Student: The target is the DUF6968 domain-containing protein from Blastococcus saxobsidens, or possibly one domain of it: MTMVQQLGQVVAERRLEAVAADGTRTPVTVLIGAPVPDPAGGGDWFCPHRVDGLGEDSAGGAFGVDSLQALLLSVHALRLGLDQRAEEASVRLEWLGLPDTGLTVPPPFLGLRPRG

The starting binder is a nanobody, numbered sequentially along its chain: QVQLVESGGGLVQAGDSLRLSCAASGRTFSTYAMGWFRQALGKEREFVAVILWSGGFTYYTDSVKGRFTISRDNAKNTVYLQMNSLKPEDTAVYYCARIDSLVVPNLNEEDNYDYWGQGTQVTVSS

Co-folded model of the target and the binder:
Amino acid sequence: MTMVQQLGQVVAERRLEAVAADGTRTPVTVLIGAPVPDPAGGGDWFCPHRVDGLGEDSAGGAFGVDSLQALLLSVHALRLGLDQRAEEASVRLEWLGLPDTGLTVPPPFLGLRPRG
Amino acid sequence: QVQLVESGGGLVQAGDSLRLSCAASGRTFSTYAMGWFRQALGKEREFVAVILWSGGFTYYTDSVKGRFTISRDNAKNTVYLQMNSLKPEDTAVYYCARIDSLVVPNLNEEDNYDYWGQGTQVTVSS
């Protein structure tokens, strides 16, 4: 039922597991959509993402000055949202059986402007 | 300074349509997205819909998809919520909200919205 228009073209996916205290494992799917231009913002970009299967389905994203920055910041936003929602649901997120989502884009480097 | 003012609420019957408006005052070139939340009596405020300033991305909560449409008139600095096929369950105070942050982990979460309107009541009878 989730329509393509709510995320646009999907460009990346990761499958995780949410592990409850009793050991129950539930699949969680994360999707990253293609960055879209936001011309009203002077050429800025927005990279949407989606999380399915961890409580209610949700979307998020990030803006950037170009499509790559928007993408990198969206991965960071995805990490932040997953951490918060896992804590709220009292579950641990695993990727490939490891207790880590593998979303490791450090925040301090994503907002920096290039040096000329 | 930024003010958000909702209008268009009212009392309608199930099956009717209603259009809400949210006018933003002040300069909004830093506005990245605007959306709608609602709060039914005795319940927590919940996400309804959000749209980018450009209109290029929209996202809706499941219970309103296909019935509600969010849109934006940037010349008037106004966002709209067209609500069709209204149900008694849609009865709530509807709030307009605005995102000014670059990183939005969860569009459903009210803590990601920086400015809020005062709300407009929508009541759907029968």
């Amino acid at each position: 039922m989730t329509m393509v228009q709510q995320l646009g073209q999907v460009v990346a996916e990761r499958r995780l597991e949410a592990v409850a205290a009793d050991g129950t494992r539930t699949p969680v799917t994360v999707l990253i959509g293609a960055p879209v231009p936001d011309p009203a913002g002077g050429g800025d970009w927005f990279c949407p993402h989606r999380v399915d299967g961890l409580g209610e389905d949700s979307a998020g994203g990030a803006f950037g000055v170009d499509s790559l920055q928007a993408l990198l910041l969206s991965v960071h936003a995805l990490r932040l949202g997953l951490d918060q929602r896992a804590e709220e649901a009292s579950v641990r997120l695993e990727w490939l059986g490891l207790p880590d989502t593998g979303l490791t884009v450090p925040p301090p480097f994503l907002g920096l402007r290039p040096r000329g | 300074q930024v003010q958000l003012v909702e209008s268009g609420g009212g009392l309608v019957q199930a099956g009717d349509s209603l259009r809400l408006s949210c006018a933003a005052s002040g300069r909004t070139f830093s506005t990245y997205a605007m959306g709608w939340f609602r709060q039914a009596l005795g319940k927590e405020r919940e996400f309804v819909a959000v749209i980018l300033w450009s209109g290029g991305f929209t996202y809706y909560t499941d219970s309103v998809k296909g019935r509600f449409t969010i849109s934006r008139d940037n010349a008037k600095n106004t966002v709209y919520l067209q609500m069709n096929s209204l149900k008694p369950e849609d009865t709530a105070v509807y709030y307009c909200a605005r995102i000014d942050s670059l990183v939005v982990p969860n569009l459903n979460e009210e803590d990601n919205y920086d400015y809020w309107g005062q709300g407009t009541q929508v009541t759907v009878s029968s």

Where does it sit?

Tutor: It covers the target's strand residues Phe46, Pro48 and Ser58 to Phe63, loops around Asp38 and Asp57, and a helix carrying Leu73, Ala77 and Leu80. The nanobody's CDR2 lies over the strands and loops, while CDR3 pairs backbone to backbone with a strand and reaches the helix. All structures and binding effects here come from calculation rather than experiment.

Student: Starting with that design as the incumbent, what if we change phenylalanine 57 to valine and leucine 107 to phenylalanine?

Tutor: The mutant is a far poorer predicted binder, with no reliable pose. In the incumbent, Phe57 of CDR2 rests on the target's Phe46 and Pro48, and Leu107 of CDR3 lies against target Ala59 and Gly60. Valine may be too short to replace the ring, but this pair alone cannot assign blame.

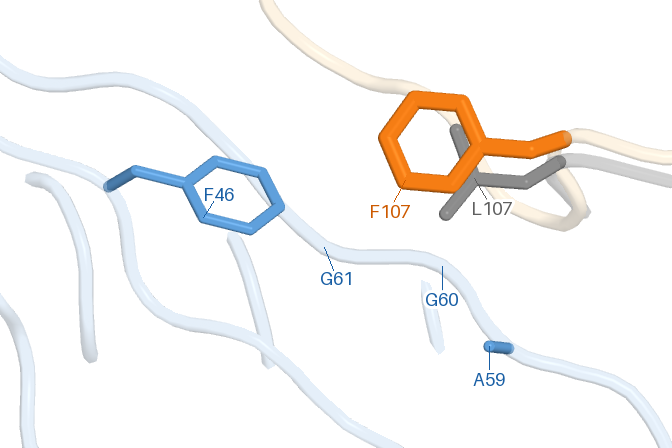
Leucine 107 to phenylalanine near target Phe46, Ala59 and Gly60, with the old side chain gray, the new one orange and target residues blue. In every panel, a dashed line is a polar contact in that particular model; the discussion ignores those that don't recur across predictions.

Student: What about serine 54 to tyrosine with valine 103 to tryptophan?

Tutor: The modelled interaction gets much weaker, and the placement becomes uncertain. Ser54 of CDR2 normally hydrogen-bonds to the target's Asp38, while Val103 of CDR3 fits against Leu73 and Ala77 on the target helix. Both replacements are much bulkier, so either could crowd its site.

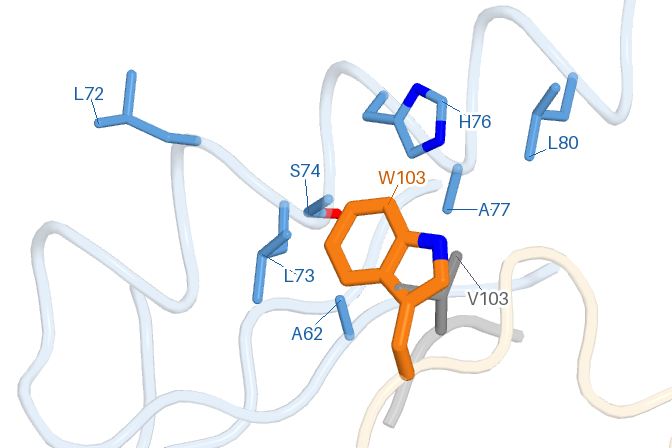
Valine 103 to tryptophan, laid onto the incumbent's pose, beside target Leu73, His76, Ala77 and Leu80.

Student: And tyrosine 32 to tryptophan with valine 104 to leucine?

Tutor: This mutant is predicted to bind far more weakly, with no dependable pose to inspect. The incumbent's Tyr32, in CDR1, touches target Phe63, and its Val104 shares backbone hydrogen bonding with target Gly61. A larger ring or a side chain less suited to strands might disturb that arrangement.

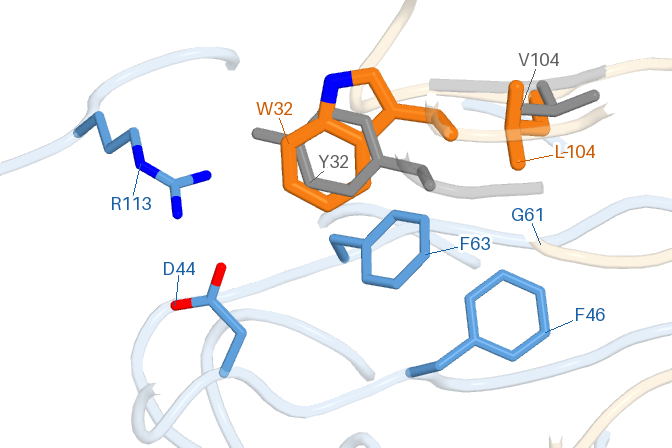
Valine 104 to leucine and tyrosine 32 to tryptophan, with target Phe46, Gly61 and Phe63.

Student: What does tyrosine 59 to asparagine do alone?

Tutor: It makes a much poorer predicted binder, which settles into no convincing pose. Tyr59 of CDR2 spreads across the target's Gln6, Ser58 and Ala59 and hydrogen-bonds to the backbone of its Asp57. Asparagine can form hydrogen bonds too, but probably lacks the reach and broad surface needed here.

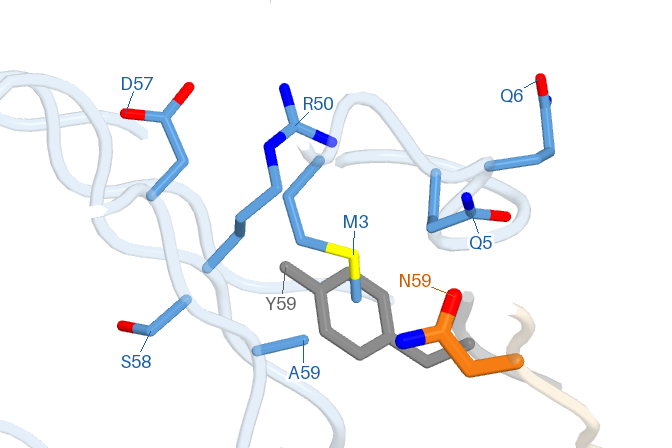
Tyrosine 59 to asparagine among target Gln6, Asp57, Ser58 and Ala59.

Student: Suppose we take tyrosine 59 to phenylalanine and asparagine 108 to glutamine?

Tutor: Predicted binding is about the same, so the incumbent stays. Phe59 loses the bond to target Asp57 and the contact with Ser58, but keeps Gln6 and Ala59 and adds Met3. In CDR3, Gln108 trades a hydrogen bond to target Glu56 for one to the Ala59 backbone. The ring at 59 seems to matter more than its hydroxyl, although the glutamine could be compensating.

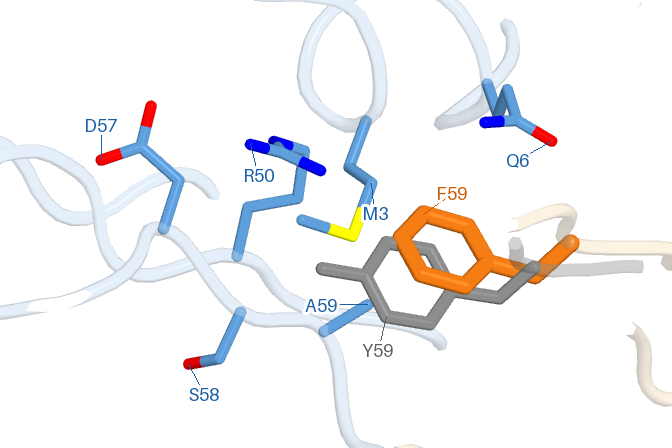
Tyrosine 59 to phenylalanine beside target Met3, Gln6, Asp57 and Ala59.

Student: How about serine 54 to histidine with tyrosine 59 to leucine?

Tutor: The modelled interaction gets weaker, and no trustworthy pose emerges. Histidine may fit poorly where the small serine meets target Asp38, and leucine removes the flat ring lying over target Gln6 and Ala59. Either could be responsible.

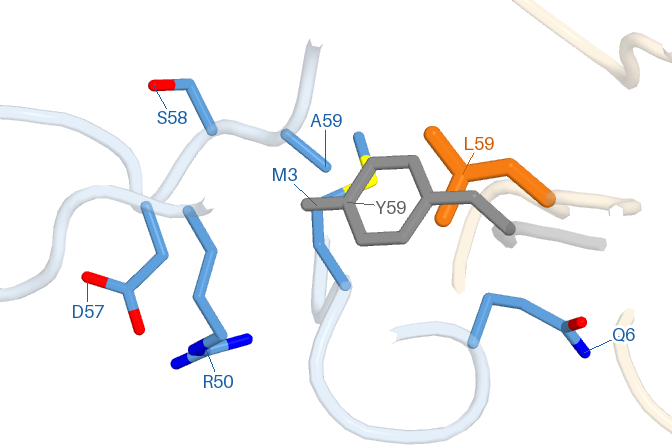
Tyrosine 59 to leucine near target Gln6, Ser58 and Ala59.

Student: And tyrosine 32 to leucine with serine 54 to alanine?

Tutor: That gives a far poorer predicted binder, again without a clear placement. Alanine lacks the hydroxyl that serine offers target Asp38, so staying small may not be enough. But the aromatic partner of target Phe63 disappears too, and the effects cannot be separated.

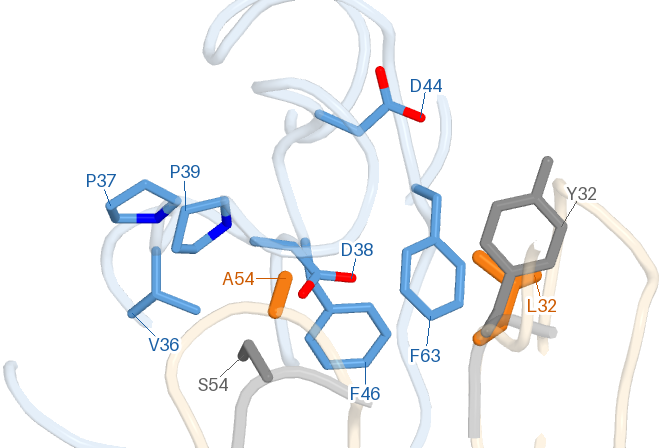
Serine 54 to alanine and tyrosine 32 to leucine, laid onto the incumbent's pose, with target Asp38 and Phe63.

Student: What happens with leucine 107 to phenylalanine by itself?

Tutor: It is predicted to bind more tightly and becomes the incumbent. Phe107 keeps leucine's contacts with target Ala59 and Gly60, including the backbone pairing, and also reaches target Phe46. Elsewhere, the binder's Ser54 meets target Ala40, and its Tyr59 bonds to the target's Ser58 backbone. The ring plausibly covers more hydrophobic surface. This also points to Val57 as the trouble in the first mutant.

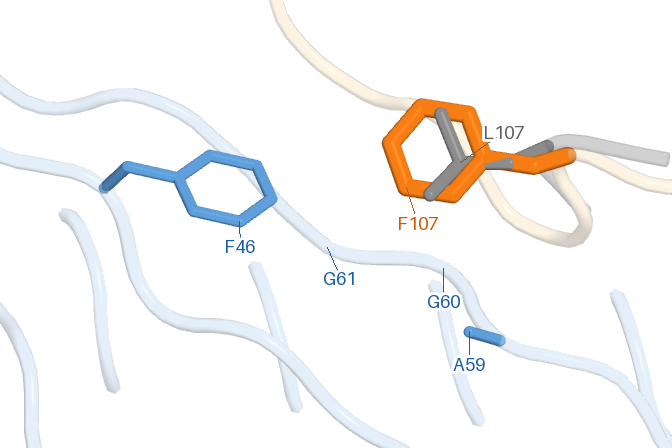
Leucine 107 to phenylalanine against target Phe46, Ala59, Gly60 and Gly61.

Student: From there, what about leucine 52 to methionine and valine 104 to tyrosine?

Tutor: The mutant is predicted to bind more weakly. Met52 in CDR2 touches target Phe46 and Phe63 just as leucine does. Tyr104 retains the backbone pairing with target Gly61 and adds contacts with both those rings. However, target Phe63 now meets the binder's Thr31 instead of Tyr32, and Ser54 loses target Ala40. The new ring may displace its neighbours, so added contacts need not help.

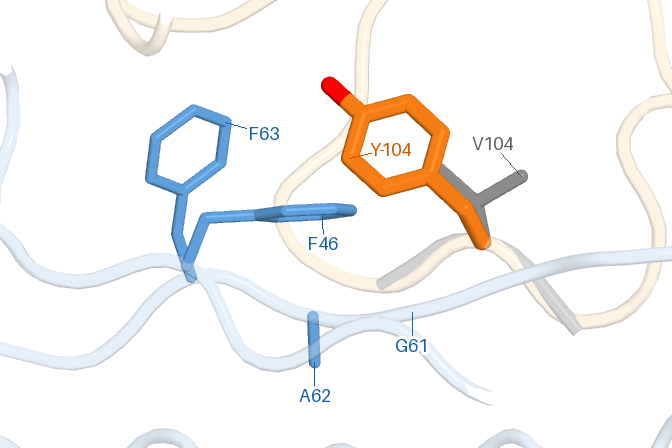
Valine 104 to tyrosine beside target Phe46, Gly61 and Phe63.

Student: And leucine 52 to methionine with tryptophan 53 to arginine?

Tutor: The modelled interaction gets stronger, and both mutations enter the incumbent. Met52 again keeps leucine's partners. Trp53 only grazes target Ala40, whereas Arg53 lies against Ala40 and Phe63, bonds through its backbone to Asp38 and forms a salt bridge with Asp44. The binder's Ser54 and Gly56 also gain backbone bonds to target Asp38, though some contacts go, including Tyr32's with target Phe63. A positive charge suits this acidic loop, making arginine the likelier contributor, but it is not tested alone.

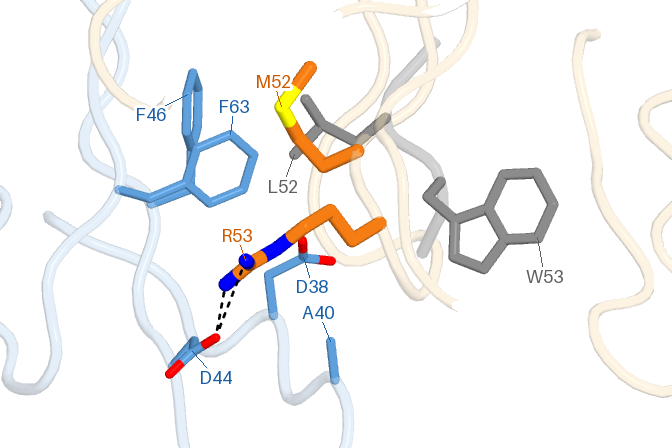
Tryptophan 53 to arginine and leucine 52 to methionine, with target Asp38, Asp44, Phe46 and Phe63.

Student: What does asparagine 108 to histidine do?

Tutor: The modelled interaction is essentially unchanged, and we keep asparagine. In this incumbent, Asn108 only brushes the target's Glu56, Asp57 and Ser58. Histidine settles against Ser58 without evident benefit, suggesting a tolerant position.

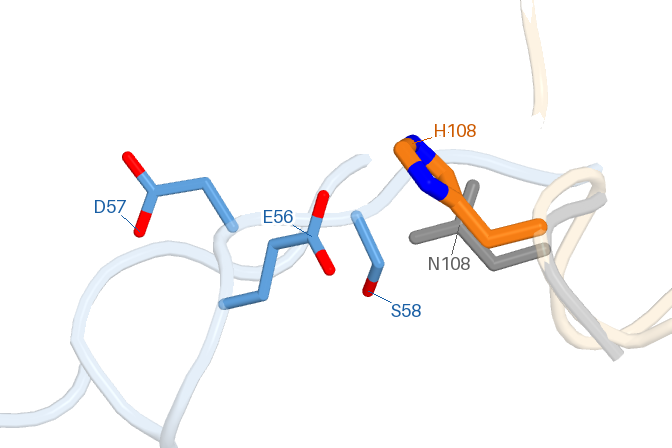
Asparagine 108 to histidine near target Glu56, Asp57 and Ser58.

Student: How about phenylalanine 29 to serine with glycine 56 to serine?

Tutor: This is a better predicted binder, and it takes over as the incumbent. Position 29 in CDR1 has no lasting target contact either way. Ser56 loses glycine's backbone bond to target Asp38 and only skims Val36, Pro37 and Phe46. Elsewhere, Tyr32 regains target Phe63 and Phe57 reaches target Ala59, while Arg53 and Ser54 lose backbone bonds to target Asp38. The loops may settle differently, but the contacts do not clearly explain the gain.

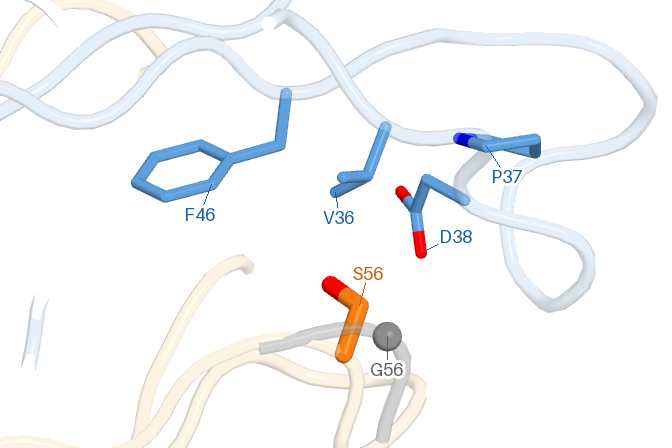
Glycine 56 to serine beside target Val36, Pro37, Asp38 and Phe46.

Student: And phenylalanine 57 to leucine?

Tutor: Predicted binding becomes far weaker. Phe57 spans the target's Gln6, Phe46, Pro48 and Ala59, whereas leucine retains only Phe46. The pose shifts, and despite some new contacts, Arg53 loses target Phe63 and Tyr59 loses target Arg50 and Asp57. Together with the valine mutant, this suggests that hydrophobicity alone is insufficient and that the broad ring helps seat CDR2.

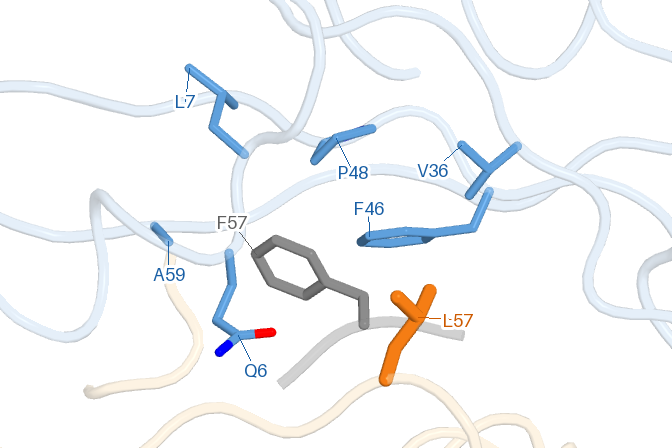
Phenylalanine 57 to leucine among target Gln6, Phe46, Pro48 and Ala59.

Student: What about phenylalanine 107 to glutamine?

Tutor: The result is a much poorer predicted binder. Gln107 preserves the backbone pairing and the contacts with target Ala59 and Gly60, but loses target Phe46. The binder's Ser54 also loses its hydrogen bond to target Asp38. As with leucine, the missing contact with Phe46 probably matters, and a polar amide is ill suited to this hydrophobic patch.

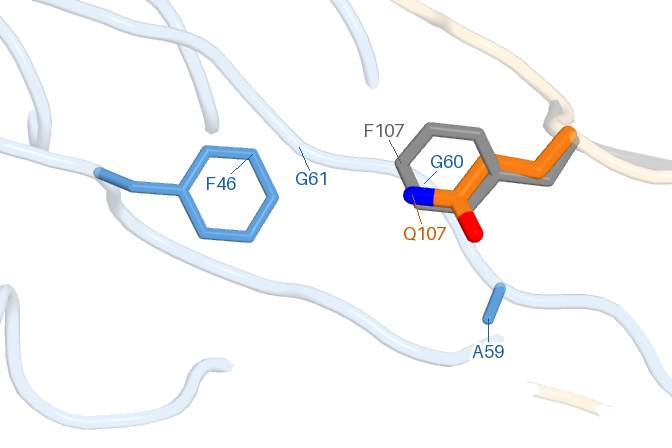
Phenylalanine 107 to glutamine near target Phe46, Ala59 and Gly60.

Student: Suppose we change methionine 52 to leucine and leucine 102 to proline?

Tutor: The mutant is predicted to bind about as tightly, so the incumbent remains. Leu52 covers the same target rings, Phe46 and Phe63. Pro102 in CDR3 keeps the backbone bond with target Phe63, presumably through its carbonyl since proline has no amide hydrogen, and also leans on that residue. Leucine and methionine look interchangeable at 52, which fits arginine driving the earlier gain.

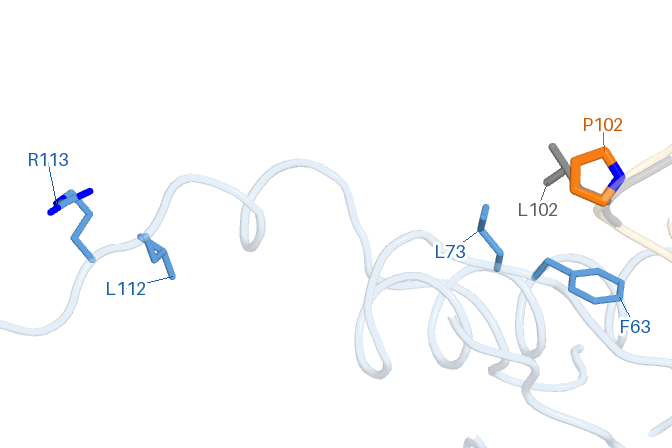
Leucine 102 to proline beside target Phe63 and Leu73.

Student: And methionine 52 to alanine with proline 105 to arginine?

Tutor: The modelled interaction gets far weaker. Ala52 still touches target Phe63 but no longer reaches Phe46. In CDR3, Arg105 keeps target Leu80 and adds Gly81 and a hydrogen bond to Gln84, yet loses proline's backbone bond to target His49. Arg53 also loses its packing against target Asp38 and Phe63. A gap at 52, a looser CDR3 or both could be responsible.

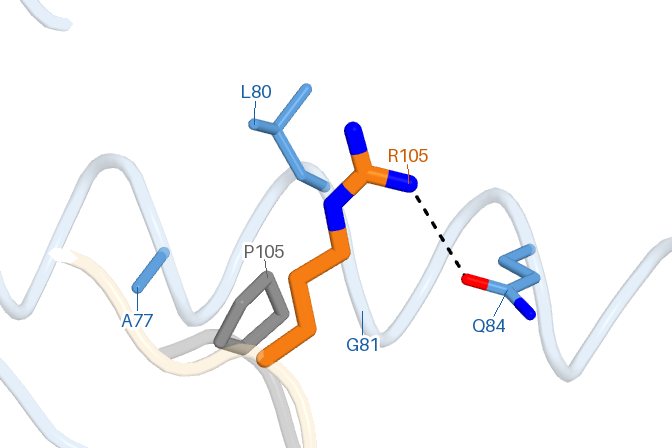
Proline 105 to arginine near target Leu80, Gly81 and Gln84.

Student: Which design comes out best overall?

Tutor: The incumbent carrying Ser29, Met52, Arg53, Ser56 and Phe107. It is a far better predicted binder than the start, and its interface is modelled with confidence. Its sequence is: QVQLVESGGGLVQAGDSLRLSCAASGRTSSTYAMGWFRQALGKEREFVAVIMRSGSFTYYTDSVKGRFTISRDNAKNTVYLQMNSLKPEDTAVYYCARIDSLVVPNFNEEDNYDYWGQGTQVTVSS

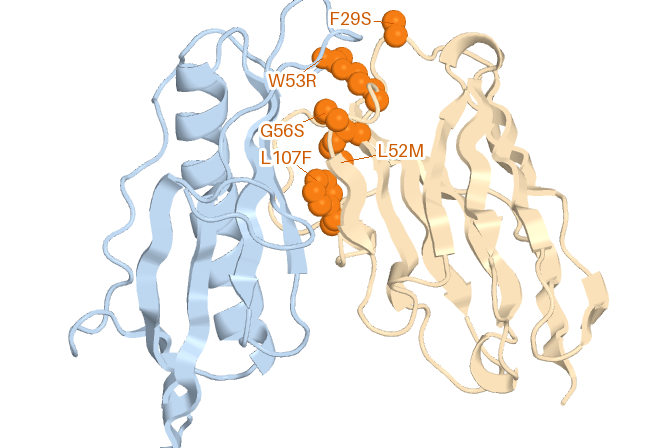
The whole final complex, with the target pale blue, the binder pale orange and side chains that differ from the start as orange spheres.

Student: So what does this target want from a binder?

Tutor: The predictions favor aromatic rings at binder positions 57 and 107, both against target Phe46, and another at 59 over target Gln6 and Ala59. They favor leucine or methionine at 52, between target Phe46 and Phe63, and probably arginine at 53, which ends up forming salt bridges with target Asp38 and Asp44. CDR3 keeps its backbone pairing with target Ala59, Gly61 and Phe63 in every improved design, while positions 102 and 108 appear to allow some variation.

Tyr32, Ser54, Val103, Val104 and Pro105 seem worth keeping, though each changes only alongside another mutation. The predictions argue most clearly against giving up the rings at 57, 59 and 107, and more tentatively against shrinking 52 or adding bulk at 54, 103 and 104.